An arginine on a loop, next to a patch of strands, marks the site studied here on a DUF6504 domain-containing protein from Actinomycetota. The binder is a helical minibinder of 92 residues. Every structure is modelled, and every verdict on binding comes from a calculation on the interface rather than a measurement.

Target sequence: MIAVDENVKVLTNRAGEPVRFSWRNGSYQVTSRPERWYSRKSWWLEASRAQRGIGSEVLEVEMWRITASKGISSPSEFELLHSQTNDRWQLVRIFG

Starting binder: PEELKRIIRRFYPEIKQIVREVDEDFIEEVARALERGEELPEEDEEQLEQVAEFVKGLLKDEEDIKKEGASEEELLRVVKEVVLEVILELNQ

That loop residue is the target's Arg14, initially met by the binder's Asp23, Glu29, Glu43 and Asp44. On the strands, the binder's Phe54 lies against the target's Lys9, Val10, Leu11, Arg20, Phe21 and Ser22. Each trial introduces mutations into the template, meaning the best binder so far, and is judged against it.

Problem: Suppose someone swaps in Ile18→Leu + Glu21→Asp. Is that an upgrade for binding?

Solution: No, a predicted downgrade. In helix 1, Leu18 keeps isoleucine's packing on target Arg20 and also reaches target Leu11. Asp21 retains the salt bridge to Arg20 and the hydrogen bond to target Gln29, but stops packing against Gln29. The shorter acid may fit less snugly, though either mutation could be responsible.

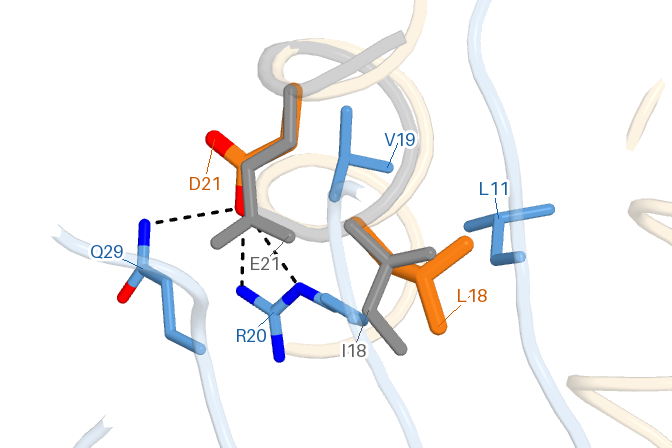
Ile18→Leu + Glu21→Asp beside target Leu11, Arg20 and Gln29, with old side chains gray, new ones orange and target residues blue. Throughout, dashed lines are the polar contacts of just the one model drawn; the discussion ignores those that don't recur across predictions.

Problem: What is Glu21→Tyr + Phe54→Glu likely to do to binding?

Solution: Likely diminish it greatly. The binder can no longer be placed reliably, so its new contacts are unknown. Tyrosine cannot form Glu21's salt bridge to target Arg20, and glutamate puts a charge where the ring of Phe54, in helix 3, covered a partly greasy surface. Either could be costly.

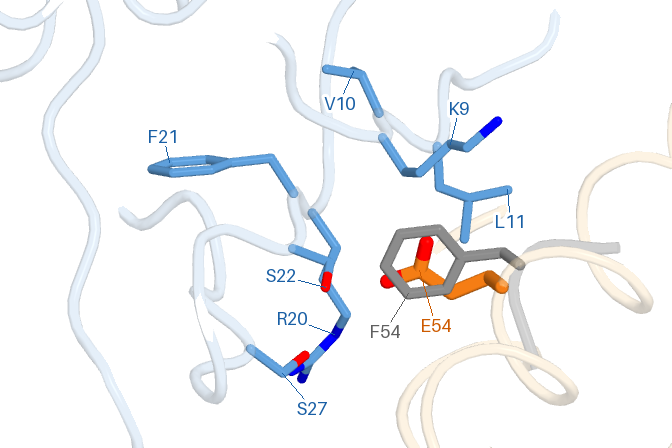
Phe54→Glu, laid onto the template's pose, near target Lys9, Leu11, Arg20 and Phe21.

Problem: Would Glu63→Pro + Asp64→Glu leave the binder holding the target any differently from the template?

Solution: No, essentially no differently, by prediction. Both positions are in helix 4 and make no lasting contact with the target before or after. Even proline, which often disturbs helices, seems tolerated here.

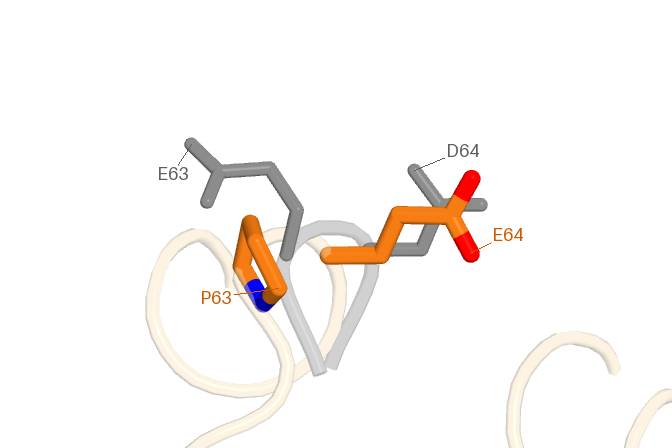
Glu63→Pro + Asp64→Glu, with no target residue near enough to draw.

Problem: Can the Glu43→Gln + Phe54→Arg variant out-bind the template?

Solution: No, it is predicted to fall far short, and its placement is uncertain. Both mutations are in helix 3. Gln43 lacks the charge that paired with target Arg14, while Arg54 replaces a hydrophobic ring with a positive group near target Lys9 and Arg20. Lost attraction, lost packing and repulsion may all contribute.

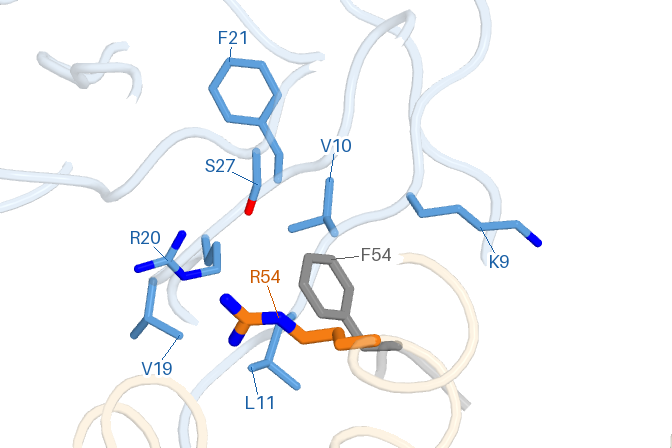
Phe54→Arg, laid onto the template's pose, near target Lys9, Leu11, Arg20 and Phe21.

Problem: Suppose we put in Ile8→Val + Asp25→Glu. Would that be an upgrade?

Solution: Yes, a predicted upgrade, and this becomes the template. Position 8, in helix 1, stays off the interface. In helix 2, Asp25 had no stable contact, but Glu25, one carbon longer, forms a salt bridge with target Arg14. The binder's Asp23 and Leu58 also gain packing on target Asn13 and Ser27, respectively. The extra reach is a plausible cause, although Val8 is not tested separately.

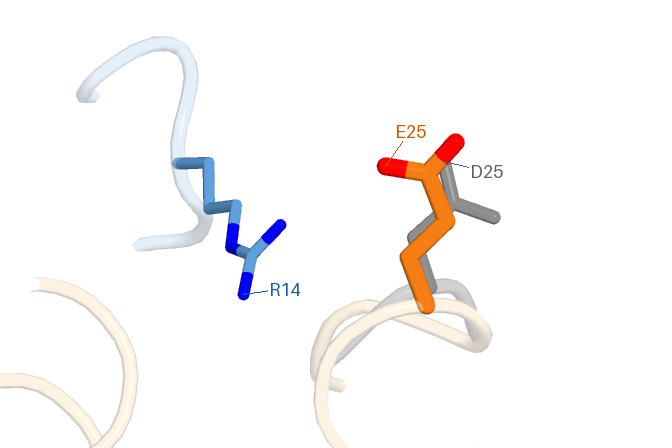
Asp25→Glu beside target Arg14.

Problem: What should we expect Glu21→Tyr + Glu29→Trp to do to binding?

Solution: Most likely diminish it sharply. No trustworthy arrangement of the complex emerges. Glu21 paired with target Arg20, and Glu29, in helix 2, with target Arg14. Bulky, neutral rings can replace neither salt bridge, which probably loosens the hold on both arginines.

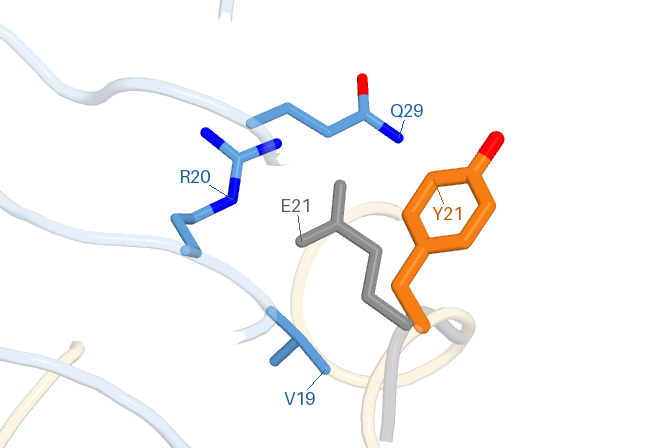
Glu21→Tyr, laid onto the template's pose, near target Val19, Arg20 and Gln29.

Problem: Would Glu29→Arg change how the binder holds the target?

Solution: Yes, it is predicted to bind far more weakly. The salt bridge to target Arg14 gives way to two positive charges close together. The binder's Asp23 also loses its packing on target Asn13 and Arg14, and its Gln50 loses a hydrogen bond to the backbone of target Thr12. Repulsion at one spot apparently unsettles the neighbouring contacts.

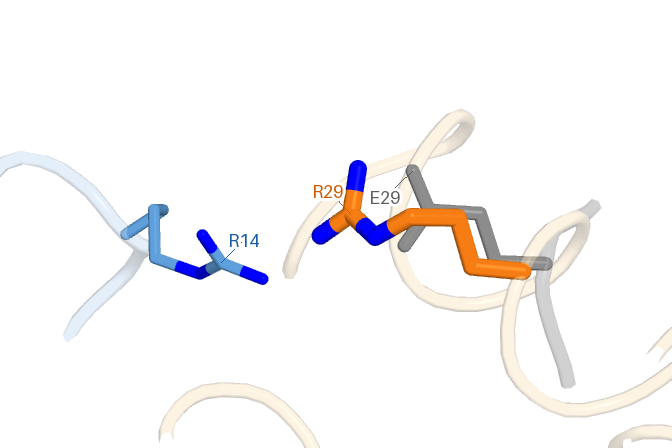
Glu29→Arg beside target Arg14.

Problem: Can the Glu21→Ser + Gln50→Ile variant bind better than the template?

Solution: No, it falls well short in the prediction. Ser21 rests against target Val19 and Arg20, but the salt bridge and the hydrogen bond to target Gln29 are gone. In helix 3, Gln50 packed on target Leu11 and hydrogen-bonded to target Thr12, whereas nonpolar Ile50 only grazes Leu11. The binder's Lys60 also comes close to the like charge of target Lys9. Losing both sets of polar contacts probably explains much of the drop.

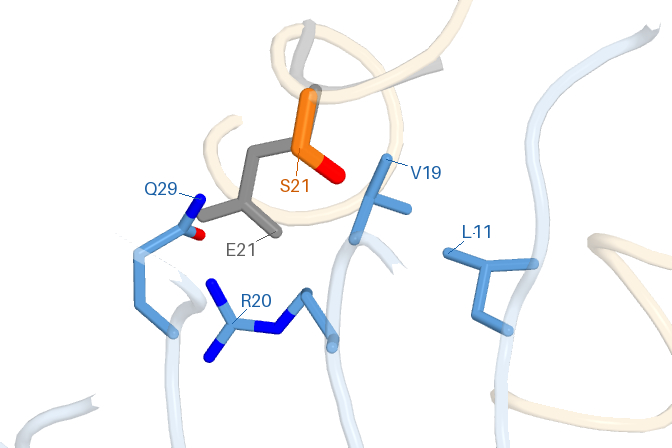
Glu21→Ser near target Leu11, Val19, Arg20 and Gln29.

Problem: Suppose someone tries Gln17→Phe + Phe26→His. Is that an upgrade?

Solution: No, a large predicted downgrade, with no dependable model of the complex. Gln17, in helix 1, only brushed target Arg20 and Gln29, and Phe26, in helix 2, only brushed target Arg14. Such faint contacts do not explain so large a loss.

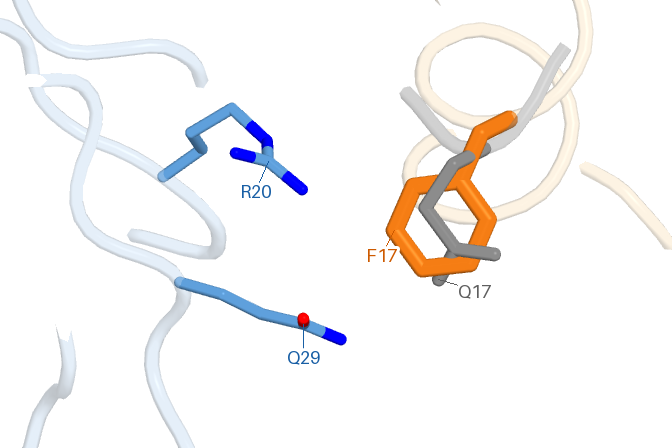
Gln17→Phe near target Arg20 and Gln29.

Problem: What is Asp23→Glu + Asp44→Asn likely to do to binding?

Solution: Likely enhance it, and the template takes on both mutations. In the loop after helix 1, Asp23 packed on target Asn13 and Arg14 and hydrogen-bonded to the Arg14 backbone. The longer Glu23 forms a salt bridge with Arg14 instead. In helix 3, Asn44 trades a salt bridge to that arginine for a hydrogen bond.

The binder's Phe26 now packs on Arg14, and its Gln47 gains packing on Asn13 and a hydrogen bond to the Arg14 backbone. Its Val22 and Leu58 lose their packing on target Leu11 and Ser27. Moving a charge pairing from position 44 to 23 may seat the target's loop better.

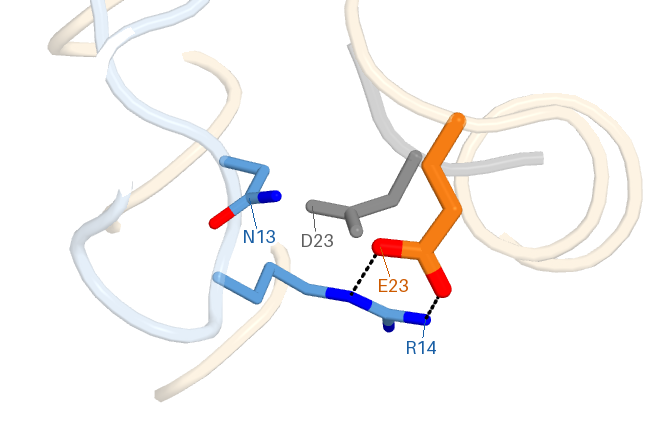
Asp23→Glu beside target Asn13 and Arg14.

Problem: Would Val51→Ala make the binder bind any differently?

Solution: No, predicted binding is essentially unchanged, and the template keeps valine. Either side chain at this helix 3 position just skims target Leu11, so there is probably little to lose by shrinking it.

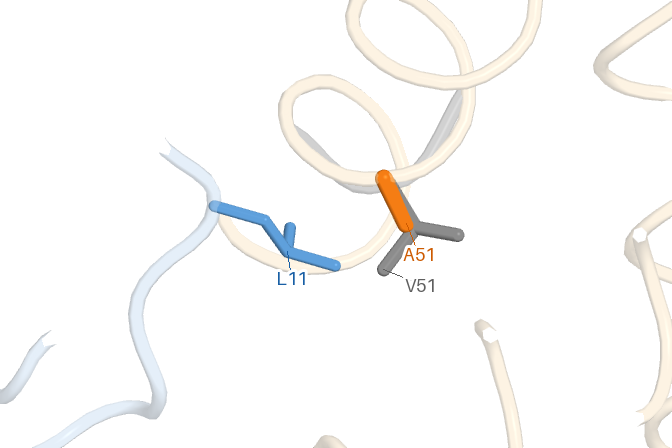
Val51→Ala beside target Leu11.

Problem: Can the Gln47→Met variant out-bind the template?

Solution: No, it is computed to fall short. From helix 3, methionine packs on target Asn13 and Arg14 just as glutamine does, but the hydrogen bonds to the backbone of target Thr12 and Arg14 disappear. With the packing preserved, glutamine's amide appears to be what matters.

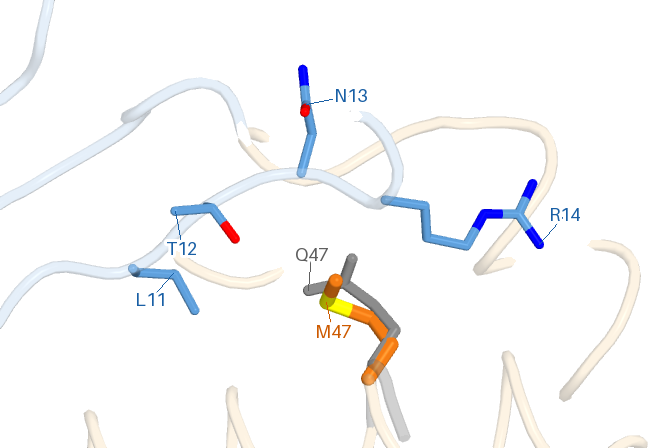
Gln47→Met beside target Leu11, Thr12, Asn13 and Arg14.

Problem: Suppose we swap in Glu21→Ser + Phe54→Gln. Would binding get an upgrade?

Solution: No, a steep predicted downgrade, and the binder's position becomes doubtful. Serine has no charge to offer target Arg20, and polar glutamine is a poor stand-in for the ring that spread over the target's strands. Both losses plausibly count.

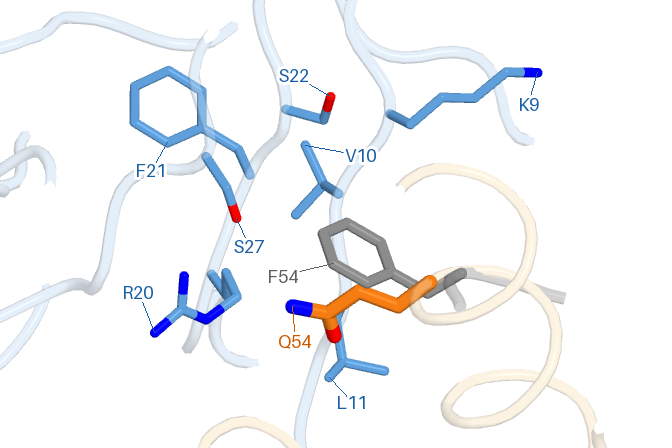
Phe54→Gln, laid onto the template's pose, near target Lys9, Leu11, Arg20 and Phe21.

Problem: What is Glu21→Lys likely to do to binding?

Solution: Likely diminish it severely. This one mutation leaves the binder without a credible placement. Glutamate engaged target Arg20 and Gln29, and lysine would presumably repel that arginine.

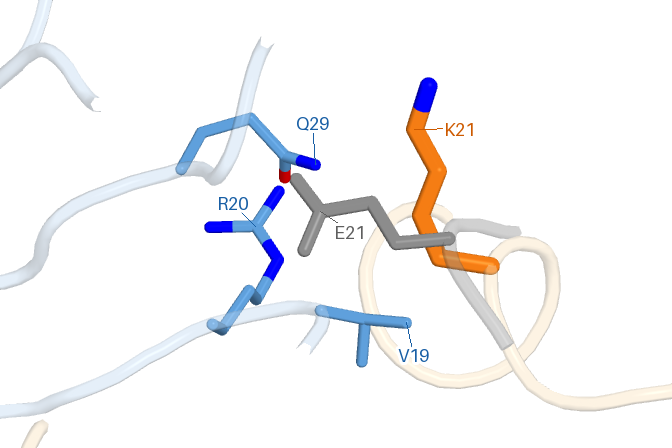
Glu21→Lys near target Val19, Arg20 and Gln29.

Problem: Would Glu25→Arg + Gln47→Met alter binding relative to the template?

Solution: Yes, modelled binding is much weaker. Met47 again gives up the hydrogen bonds to the target's backbone, while the binder's Val22 regains packing on target Leu11. Glu25 by now only grazes target Arg14, as does Arg25. Since Met47 alone costs less, Arg25 seems to add harm, perhaps through repulsion that needs no close contact.

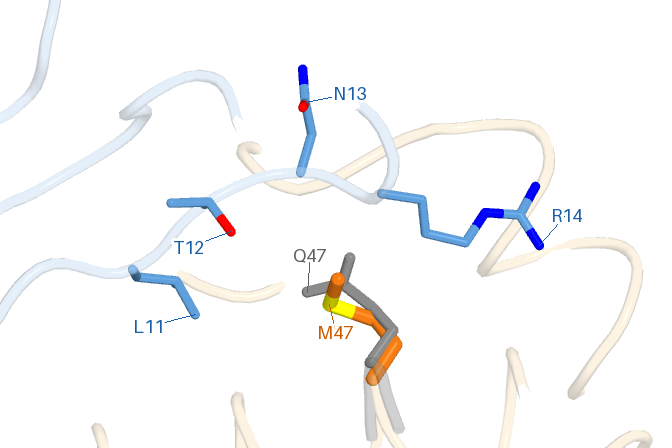
Gln47→Met beside target Leu11, Thr12, Asn13 and Arg14.

Problem: Can the Phe26→Trp variant out-bind the template?

Solution: Yes, it is predicted to, and it becomes the template. Both rings pack on target Arg14 from helix 2, so no new partner explains the gain. Tryptophan's broader, electron-rich face may simply suit the arginine's flat, positive end better.

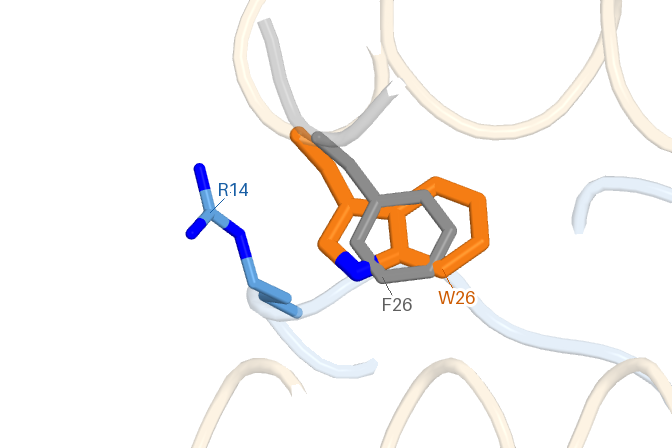
Phe26→Trp beside target Arg14.

Problem: Suppose someone swaps in Asn44→Asp + Leu58→Met. Is that an upgrade?

Solution: No, a predicted downgrade. Asp44 turns the hydrogen bond to target Arg14 back into a salt bridge. In helix 3, Met58 loses leucine's light touch on target Ser22 and Ser27, while the binder's Val22 gains packing on target Asn13. Another acid may be unwelcome among those already around Arg14, but Met58 could equally be the cause.

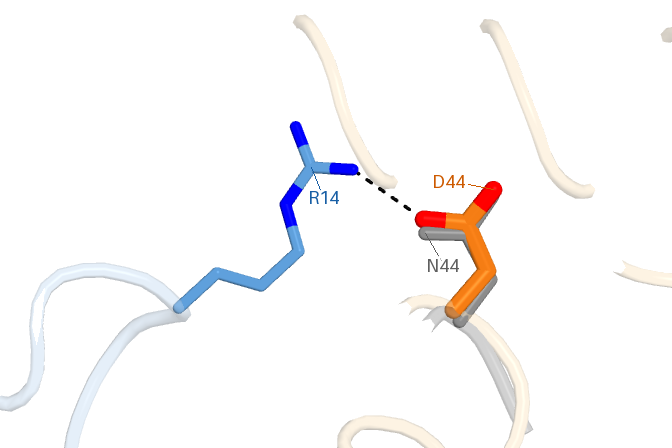
Asn44→Asp beside target Arg14.

The best design overall carries Ile8→Val + Asp23→Glu + Asp25→Glu + Phe26→Trp + Asp44→Asn. It has a confidently modelled interface and is predicted to bind far better than the starting binder.

Final binder: PEELKRIVRRFYPEIKQIVREVEEEWIEEVARALERGEELPEENEEQLEQVAEFVKGLLKDEEDIKKEGASEEELLRVVKEVVLEVILELNQ

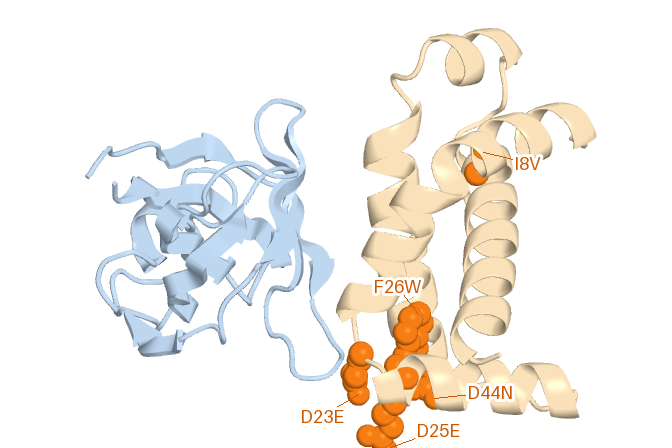
The final complex, with the target pale blue, the binder pale orange and the side chains that differ from the start as orange spheres.

What does this target want from a binder? Around its Arg14, the predictions favor glutamates at binder positions 23, 29 and 43, with another nearby at 25, and a broad aromatic ring, Trp26. Neutral Asn44 accompanies the better designs, though it is never tested alone. They favor glutamine at 47 to hydrogen-bond with the backbone of the target's loop, and the best design keeps Gln50 against target Leu11 and Thr12.

On the strands, the predictions favor Glu21 facing target Arg20 and Gln29, and the hydrophobic ring of Phe54 across the patch around target Leu11 and Phe21. The support for Phe54, Glu43 and Gln50 comes only from paired mutations. Binder positions 51, 63 and 64 tolerate the changes tried. The predictions argue against positive charges near either target arginine, polar or charged replacements for Phe54, and nonpolar side chains where glutamines supply hydrogen bonds.